Tuning an antibody Fv against a fungal TUDOR domain protein

The Fv covers a surface made mostly of loops and strands on the hypervirulence associated protein TUDOR domain-containing protein from leotiomyceta. Basic side chains lie there beside a proline and valine patch and a polar stretch of serine, asparagine and threonine.

Target sequence: MPQYKEGQNVRYKPVGGPDSNTPESTGCIMSVLTEPGTQAGRNVDASESRPRYEIENQNTGKTTTIYEENILGTV

Starting Fv: VH: EVQLVQSGPELKKPGASVKVSCKASGYTFTKYTMNWVRQAPGQGLEWMGWINADTGGTTYADDFKGRFVFSLDTSVSTAYLQISSLKAEDTAVYYCERGIIEDNWGQGTLVTVSS VL: DIQVTQSPSSLSASVGDRVTITCITSTDDDPIINWYQQKPGKVPKLLISGATTLQPGVPSRFSGSGSGTDFTLTISSLQPEDVATYYCLQDLGEFTTFGQGTKVEIK

Predicted complex (target, then binder):
């Protein structure tokens, strides 16, 4: 079951998870997938146990797609 | 049409400073980030960071924190890269590129640093 | 510290050969990978976005594939005009990382 939903602003690390050296980013959730589908212009895998999120980056306006474990929390 | 026109080549001595300009046209300058990319002779592309043309906020890649400064003059739709305390290893072509469409590149500016 | 490793660093192949270039990311996060071509003395040109999407005007002999950590650019039949250096780029939205490049030559 996804922990976050469309319209929420979140802090996230695009790769490597919360304990990685990846710098934090902030963005808005644009879509949530719980089954395979399309996000950020590409095919991605997703499931109820591993949801995937399309996020628009606040600073650059670029869209990315990440797994839930890379989201650090709402802002 | 989107165009990024960079300033001409620079020949500098170690310890000097240089300021490369990147004049944008064909789009609303303040709506897009501007990226800077370095390419030393015979070497690969290195992303240096970006400046947000709306907020003035910046991010620098780790290797470019310090002597490298991004700035803007929005009145003339121009981004700048300033490099202080130039070293021989700063010799490279420097590109500006528009951050939303990866295929909008300036023509590059060769900066040569030699004694 | 996010790295992208590209292999090989160079290759030499004959006209008509299938050429494969690999880009490996440091973590299994299935990030956005783009592929660029840079001909000598020219600015980089985007070939493939989002690992698989061929850009307008790019010949169909170019294709991209992969997910997770392993991403591949394939030239199905190498042509003389494909002599260039190819880069993968990991686009993390706020941060980007280029692979070190693969120089492709005709033998």
């Amino acid at each position: 079951m996804p922990q976050y939903k469309e319209g929420q602003n979140v802090r996230y690390k695009p790769v490597g998870g919360p304990d990685s050296n990846t710098p934090e980013s902030t963005g808005c959730i644009m879509s949530v997938l719980t089954e395979p589908g399309t996000q950020a212009g590409r095919n991605v895998d997703a499931s109820e146990s591993r949801p995937r999120y399309e996020i628009e980056n606040q600073n650059t306006g670029k869209t990315t797609t990440i797994y839930e474990e890379n989201i650090l929390g709402t802002v | 049409e989107v165009q990024l026109v960079q300033s001409g080549p620079e020949l500098k001595k170690p310890g000097a400073s240089v300021k490369v300009s990147c004049k944008a046209s064909g789009y609303t300058f303040t709506k897009y980030t501007m990226n800077w990319v370095r390419q030393a002779p015979g070497q690969g592309l290195e992303w240096m960071g970006w400046i947000n043309a709306d907020t003035g906020g910046t991010t620098y890649a780790d290797d470019f924190k310090g002597r490298f400064v991004f700035s803007l003059d929005t009145s003339v739709s121009t981004a700048y890269l300033q490099i202080s305390s130039l070293k021989a290893e700063d010799t490279a072509v420097y590109y500006c590129e528009r951050g939303i469409i990866e295929d909008n590149w300036g023509q590059g500016t060769l900066v040569t640093v030699s004694s | 510290d996010i790295q992208v490793t590209q292999s090989p660093s160079s290759l030499s192949a004959s006209v008509g050969d299938r050429v494969t270039i690999t880009c490996i990311t440091s973590t299994d996060d299935d990030p956005i990978i783009n592929w660029y071509q840079q001909k000598p003395g020219k600015v980089p040109k985007l070939l493939i976005s989002g690992a698989t999407t061929l850009q307008p005007g790019v010949p169909s002999r170019f294709s991209g594939s992969g997910s997770g950590t392993d991403f591949t650019l394939t030239i199905s039949s190498l042509q003389p005009e494909d002599v260039a250096t190819y880069y993968c780029l990991q686009d993390l939205g706020e941060f980007t990382t280029f692979g070190q490049g693969t120089k492709v030559e005709i033998k």

Numbering is sequential along each chain. Binder residues carry VH or VL, and unprefixed residues belong to the target. Initially, CDR-L1 meets Val15, Gly16, Arg42 and Arg52, CDR-L3 reaches from Pro14 and Pro23 to Lys62, and VH rests against Asn59 and Thr60. Each variant is compared with its parent, the best design so far. All structures and outcomes are computational estimates, and none has been measured.

The first variant is VL D28G, and its predicted effect is strongly negative. VL Asp28 only grazes Arg50, and the glycine grazes Val15. Neighbouring VL Asp29, however, loses its hold on Val15, Gly16 and Asn70, while new packing appears at Tyr67, Arg42 and Asn57. Glycine's flexibility may let the loop settle less favorably.

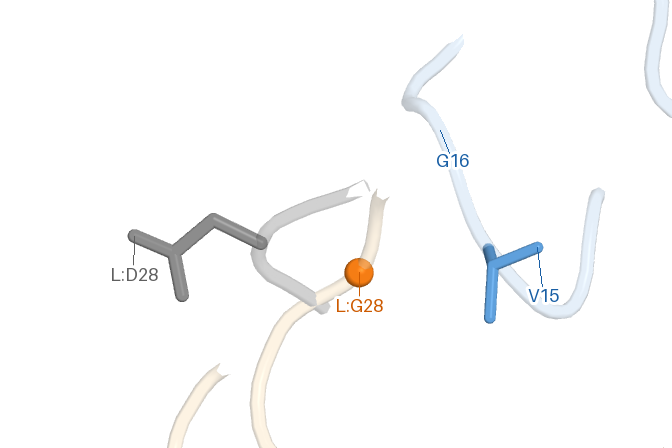
VL D28G near Val15 and Gly16, with the parent laid onto the new pose, the old side chain gray, the new residue orange and target residues blue. Throughout, dashed lines are the polar contacts of just the one model drawn; the description keeps to bonds found in a majority of the models.

With VL I32F, the modelled interaction gets much weaker. VL Ile32 lies against Thr64, whereas the variant cannot be placed reliably on the target. A rigid aromatic ring may be too bulky for this spot.

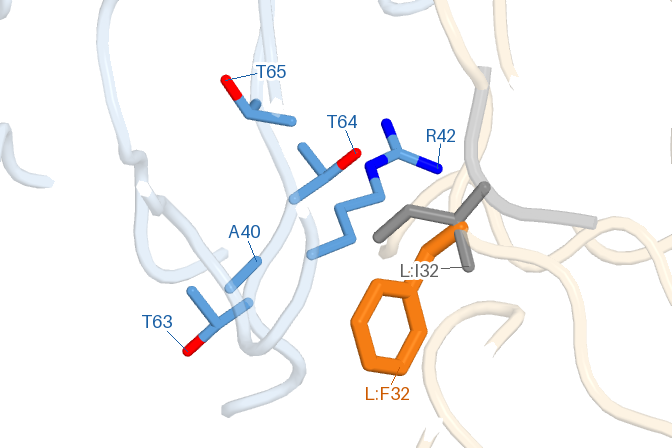
VL I32F beside Arg42, Thr63 and Thr64.

VL G93S has a positive predicted effect. The glycine hydrogen-bonds to Thr60 through its backbone. Serine also bonds to Thr60 and adds packing against Asn57, while VL Ile32 gains contact with Arg42. A small hydroxyl side chain seems to suit this polar stretch, and the variant becomes the parent.

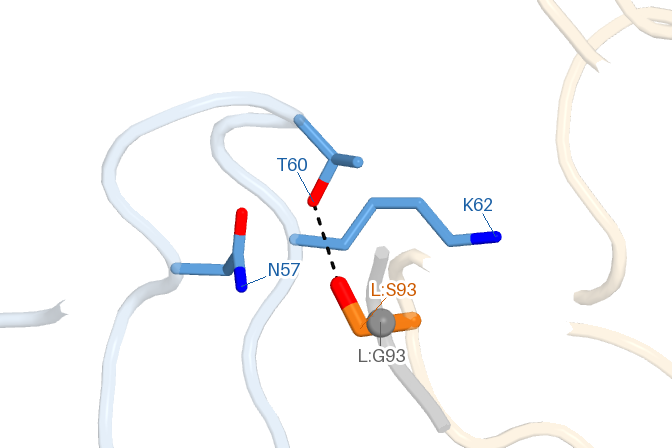
VL G93S with Asn57, Thr60 and Lys62.

VL I32E + VL G50K greatly weakens the modelled interaction. The pose shifts, and VL Glu32 trades the isoleucine's packing on Arg42 and Thr64 for a salt bridge to Arg50 and contact with Tyr67. It also approaches Glu69, whose like charge may offset that gain. VL Lys50 finds no lasting partner, and VL Thr27 leaves Gly16.

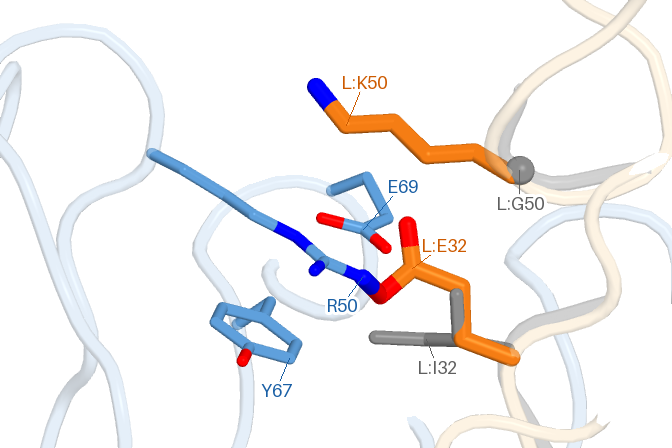
VL I32E + VL G50K near Arg50, Tyr67 and Glu69, with the parent laid onto the new pose.

For VL D28T + VL D29L, the predicted effect is strongly negative. In the parent, VL Asp28 merely brushes Arg50, but VL Asp29 touches Val15 and hydrogen-bonds to Asn70, the Gly16 backbone and, through its own backbone, Arg52. Leucine cannot make side-chain hydrogen bonds, a plausible cost, although the variant gives no dependable pose to inspect.

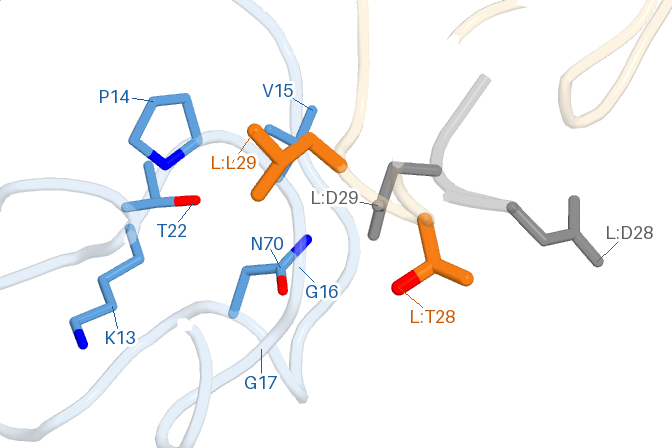
VL D28T + VL D29L laid onto the parent's pose near Val15, Gly16 and Asn70.

The modelled interaction gets stronger with VH I101T + VL I32E. VL Glu32 gives up packing on Arg42 and Thr64 and this time forms a salt bridge with Lys62. VH Thr101 lightly touches the same lysine, where the isoleucine has no consistent contact. Charge pairing may help, but neither substitution is tested alone. Both are carried forward.

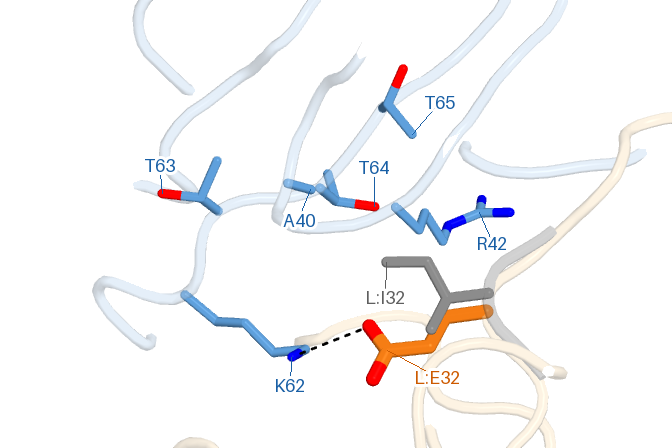
VL I32E with Arg42, Lys62 and Thr64.

Next comes VL D91L + VL F95I, with a large negative predicted effect. The parent pairs VL Asp91 with Lys62 and rests VL Phe95 on Pro23. The variant has no trustworthy placement, and losing the charge, the ring or both could be responsible.

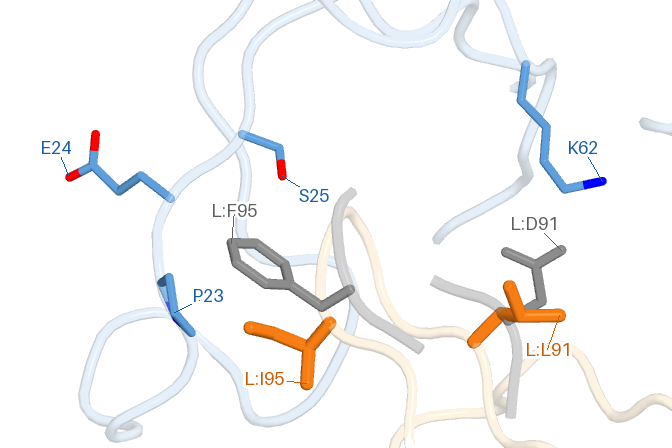
VL D91L + VL F95I laid onto the parent's pose near Pro23 and Lys62.

VL E94K makes the modelled interaction far weaker. VL Glu94 hydrogen-bonds to Ser25, Asn57 and Asn59 and lies against the asparagines. Lysine reverses the charge and cannot accept hydrogen bonds with its side chain, which may explain why no convincing pose emerges.

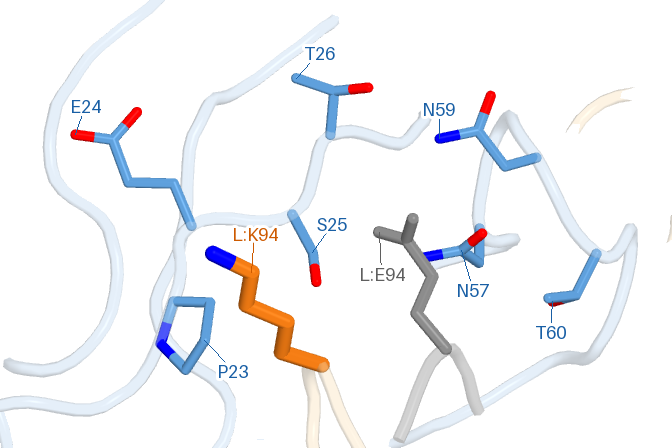
VL E94K laid onto the parent's pose beside Ser25, Asn57 and Asn59.

The predicted effect of VL D29Y + VL E94S is strongly negative. It removes the carboxylates facing Gly16 and Asn70 in CDR-L1 and Ser25, Asn57 and Asn59 in CDR-L3. Tyrosine may be too large and serine too short to replace them, but the uncertain pose leaves this open.

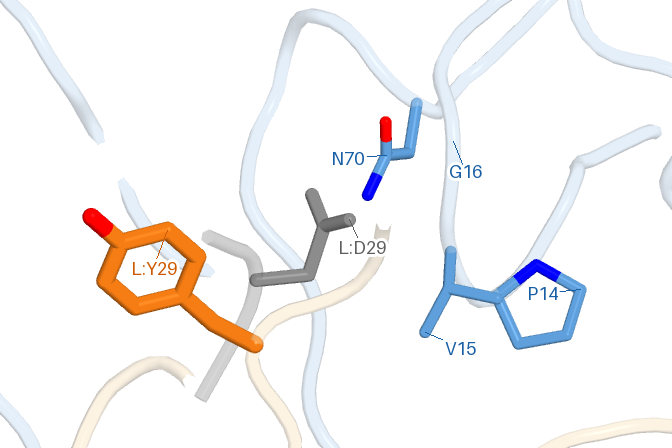
VL D29Y laid onto the parent's pose near Val15, Gly16 and Asn70.

With VL D28S + VL G50S, the modelled interaction gets weaker. In this parent, the backbone of VL Asp28 hydrogen-bonds to Arg50, whereas VL Ser28 only skims Arg50 and Tyr67. VL Ser50 makes fuller contact with Arg42 than glycine does. The lost bond may outweigh that packing, though the effects cannot be separated.

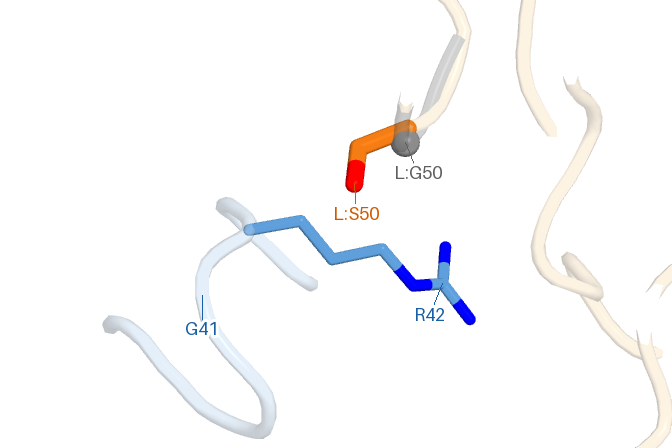
VL G50S beside Gly41 and Arg42.

For VL G50K + VL F95W, the predicted effect is positive. Where glycine scarcely reaches Arg42, VL Lys50 lies along Gly41 and Arg42 and hydrogen-bonds to the Ala40 backbone. VL Trp95 keeps the Pro23 contact with a broader ring. Either the lysine's reach or the larger aromatic face could contribute, and both pass into the new parent.

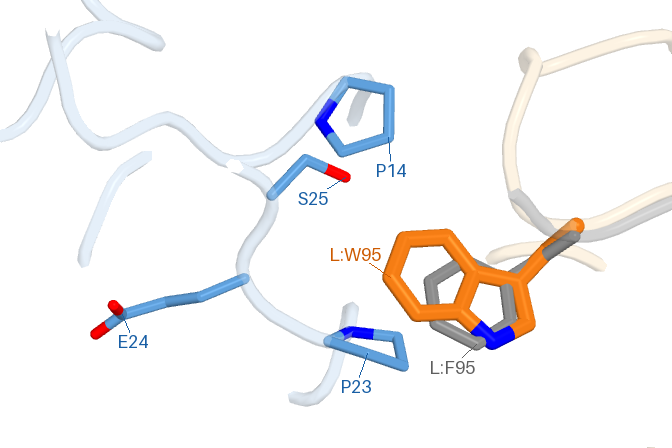
VL F95W with Pro14, Pro23 and Ser25.

VL D30E weakens the modelled interaction. Its backbone still hydrogen-bonds to Arg42 and Arg52, but the salt bridge to Arg42 disappears. VL Pro31 gains contact with Val15, while VL Asp1 loses its backbone bond to Asn21. The extra methylene probably carries the charge out of position.

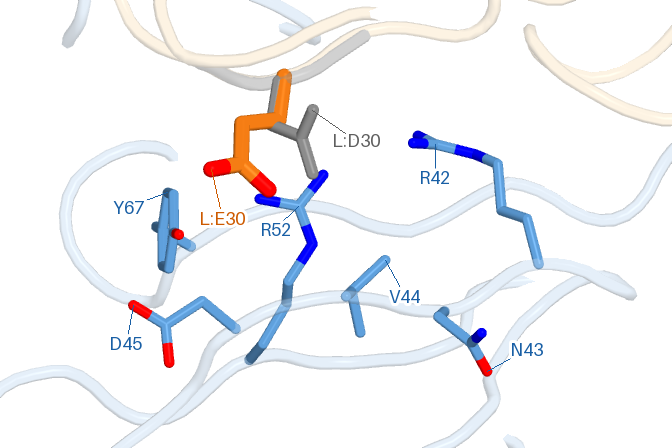
VL D30E near Arg42, Arg52 and Tyr67.

VL E32D has a strongly negative predicted effect. In the current parent, VL Glu32 no longer pairs with Lys62 and only brushes Arg42. Aspartate gains a salt bridge to Arg42, while the bond from VL Asp1 to Asn21 is lost. These contacts do not explain so large a decline.

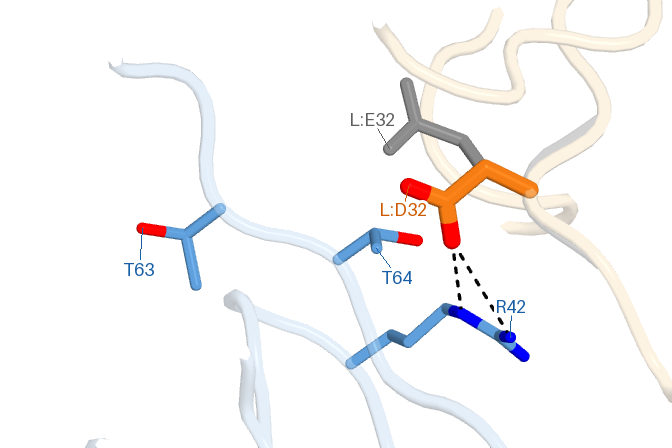
VL E32D beside Arg42, Thr63 and Thr64.

The modelled interaction becomes much weaker with VL D29S + VL D91F. Serine shortens the side chain that reaches Gly16 and Asn70, and phenylalanine removes the charge paired with Lys62. No reliable pose results, as in the earlier variants that replace either aspartate.

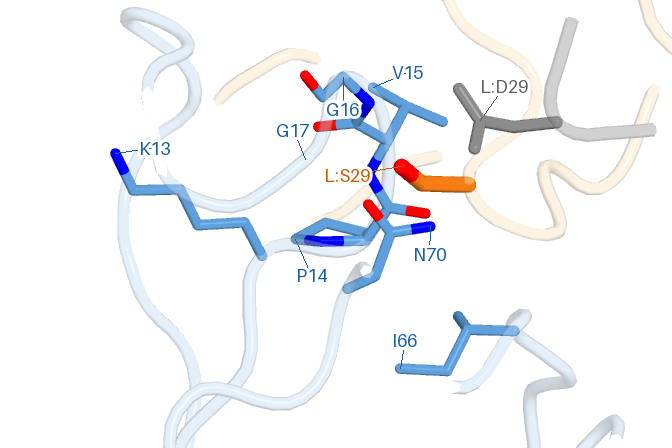
VL D29S laid onto the parent's pose near Val15, Gly16 and Asn70.

VL E32D + VL K50Q gives a large negative predicted effect. VL Asp32, like the glutamate, only grazes Arg42. VL Gln50 stays against Arg42 but lacks the lysine's contacts with Ala40 and Gly41. Backbone bonds from VL Asp1 to Asn21, VL Asp28 to Arg50 and VL Asp29 to Arg52 also vanish. Since VL E32D is very costly alone, glutamine's share is unclear.

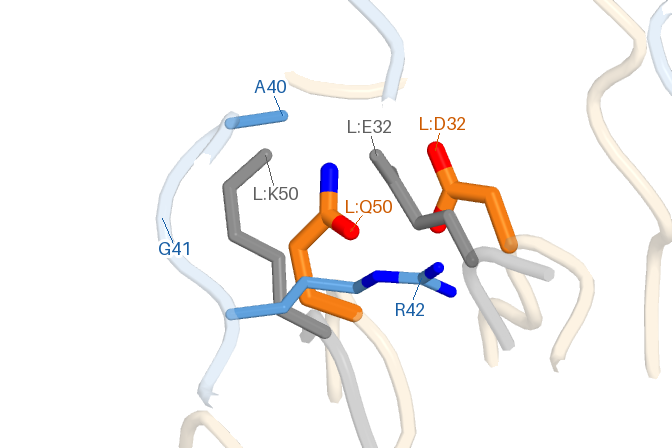
VL E32D + VL K50Q with Ala40, Gly41 and Arg42.

The best design overall is VH I101T + VL I32E + VL G50K + VL G93S + VL F95W. Its modelled interaction is far stronger than the starting Fv's, and its interface is predicted with confidence. It includes VL I32E + VL G50K, the pair that fares so poorly without VH I101T and VL F95W, so a substitution's value can depend on its surroundings.

Final Fv: VH: EVQLVQSGPELKKPGASVKVSCKASGYTFTKYTMNWVRQAPGQGLEWMGWINADTGGTTYADDFKGRFVFSLDTSVSTAYLQISSLKAEDTAVYYCERGITEDNWGQGTLVTVSS VL: DIQVTQSPSSLSASVGDRVTITCITSTDDDPEINWYQQKPGKVPKLLISKATTLQPGVPSRFSGSGSGTDFTLTISSLQPEDVATYYCLQDLSEWTTFGQGTKVEIK

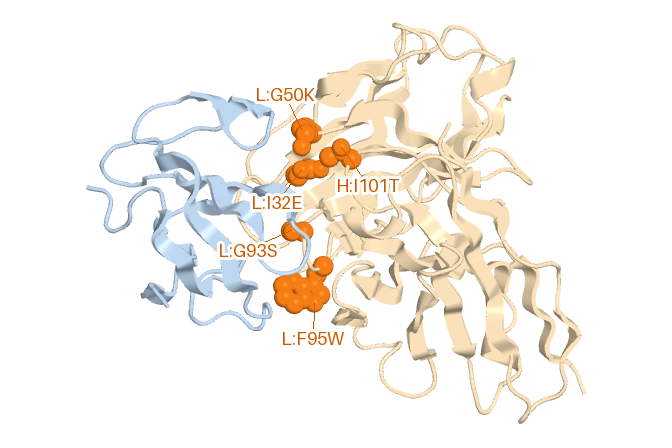
The final complex, with the target pale blue, the binder pale orange and side chains that differ from the start as orange spheres.

Against this target, the predictions favor an interface led by acidic VL loops. VL Asp29 supplies hydrogen-bond acceptors to Gly16 and Asn70, and VL Glu94 does so for Ser25, Asn57 and Asn59. VL Asp30 and VL Asp91 pair with Arg42 and Lys62, respectively, while VL Asp28 may help shape CDR-L1. Around them, the favored design has a small hydroxyl at VL Ser93, an aromatic face on Pro23 at VL Trp95, and a long donor reaching Ala40 at VL Lys50. VL Glu32 and VH Thr101 are favored together, though neither keeps a firm contact. VL Leu92 covers Pro14 and Val15, and VH Thr33, VH Trp50 and VH Asn52 meet Asn59 and Thr60, with no alternatives tested.

The predictions disfavor glycine at VL 28, phenylalanine or aspartate at VL 32, charge reversal at VL 94, and combinations that remove the acids at VL 29 or VL 91. Length matters alongside charge: they prefer the shorter aspartate at VL 30 and the longer glutamate at VL 32.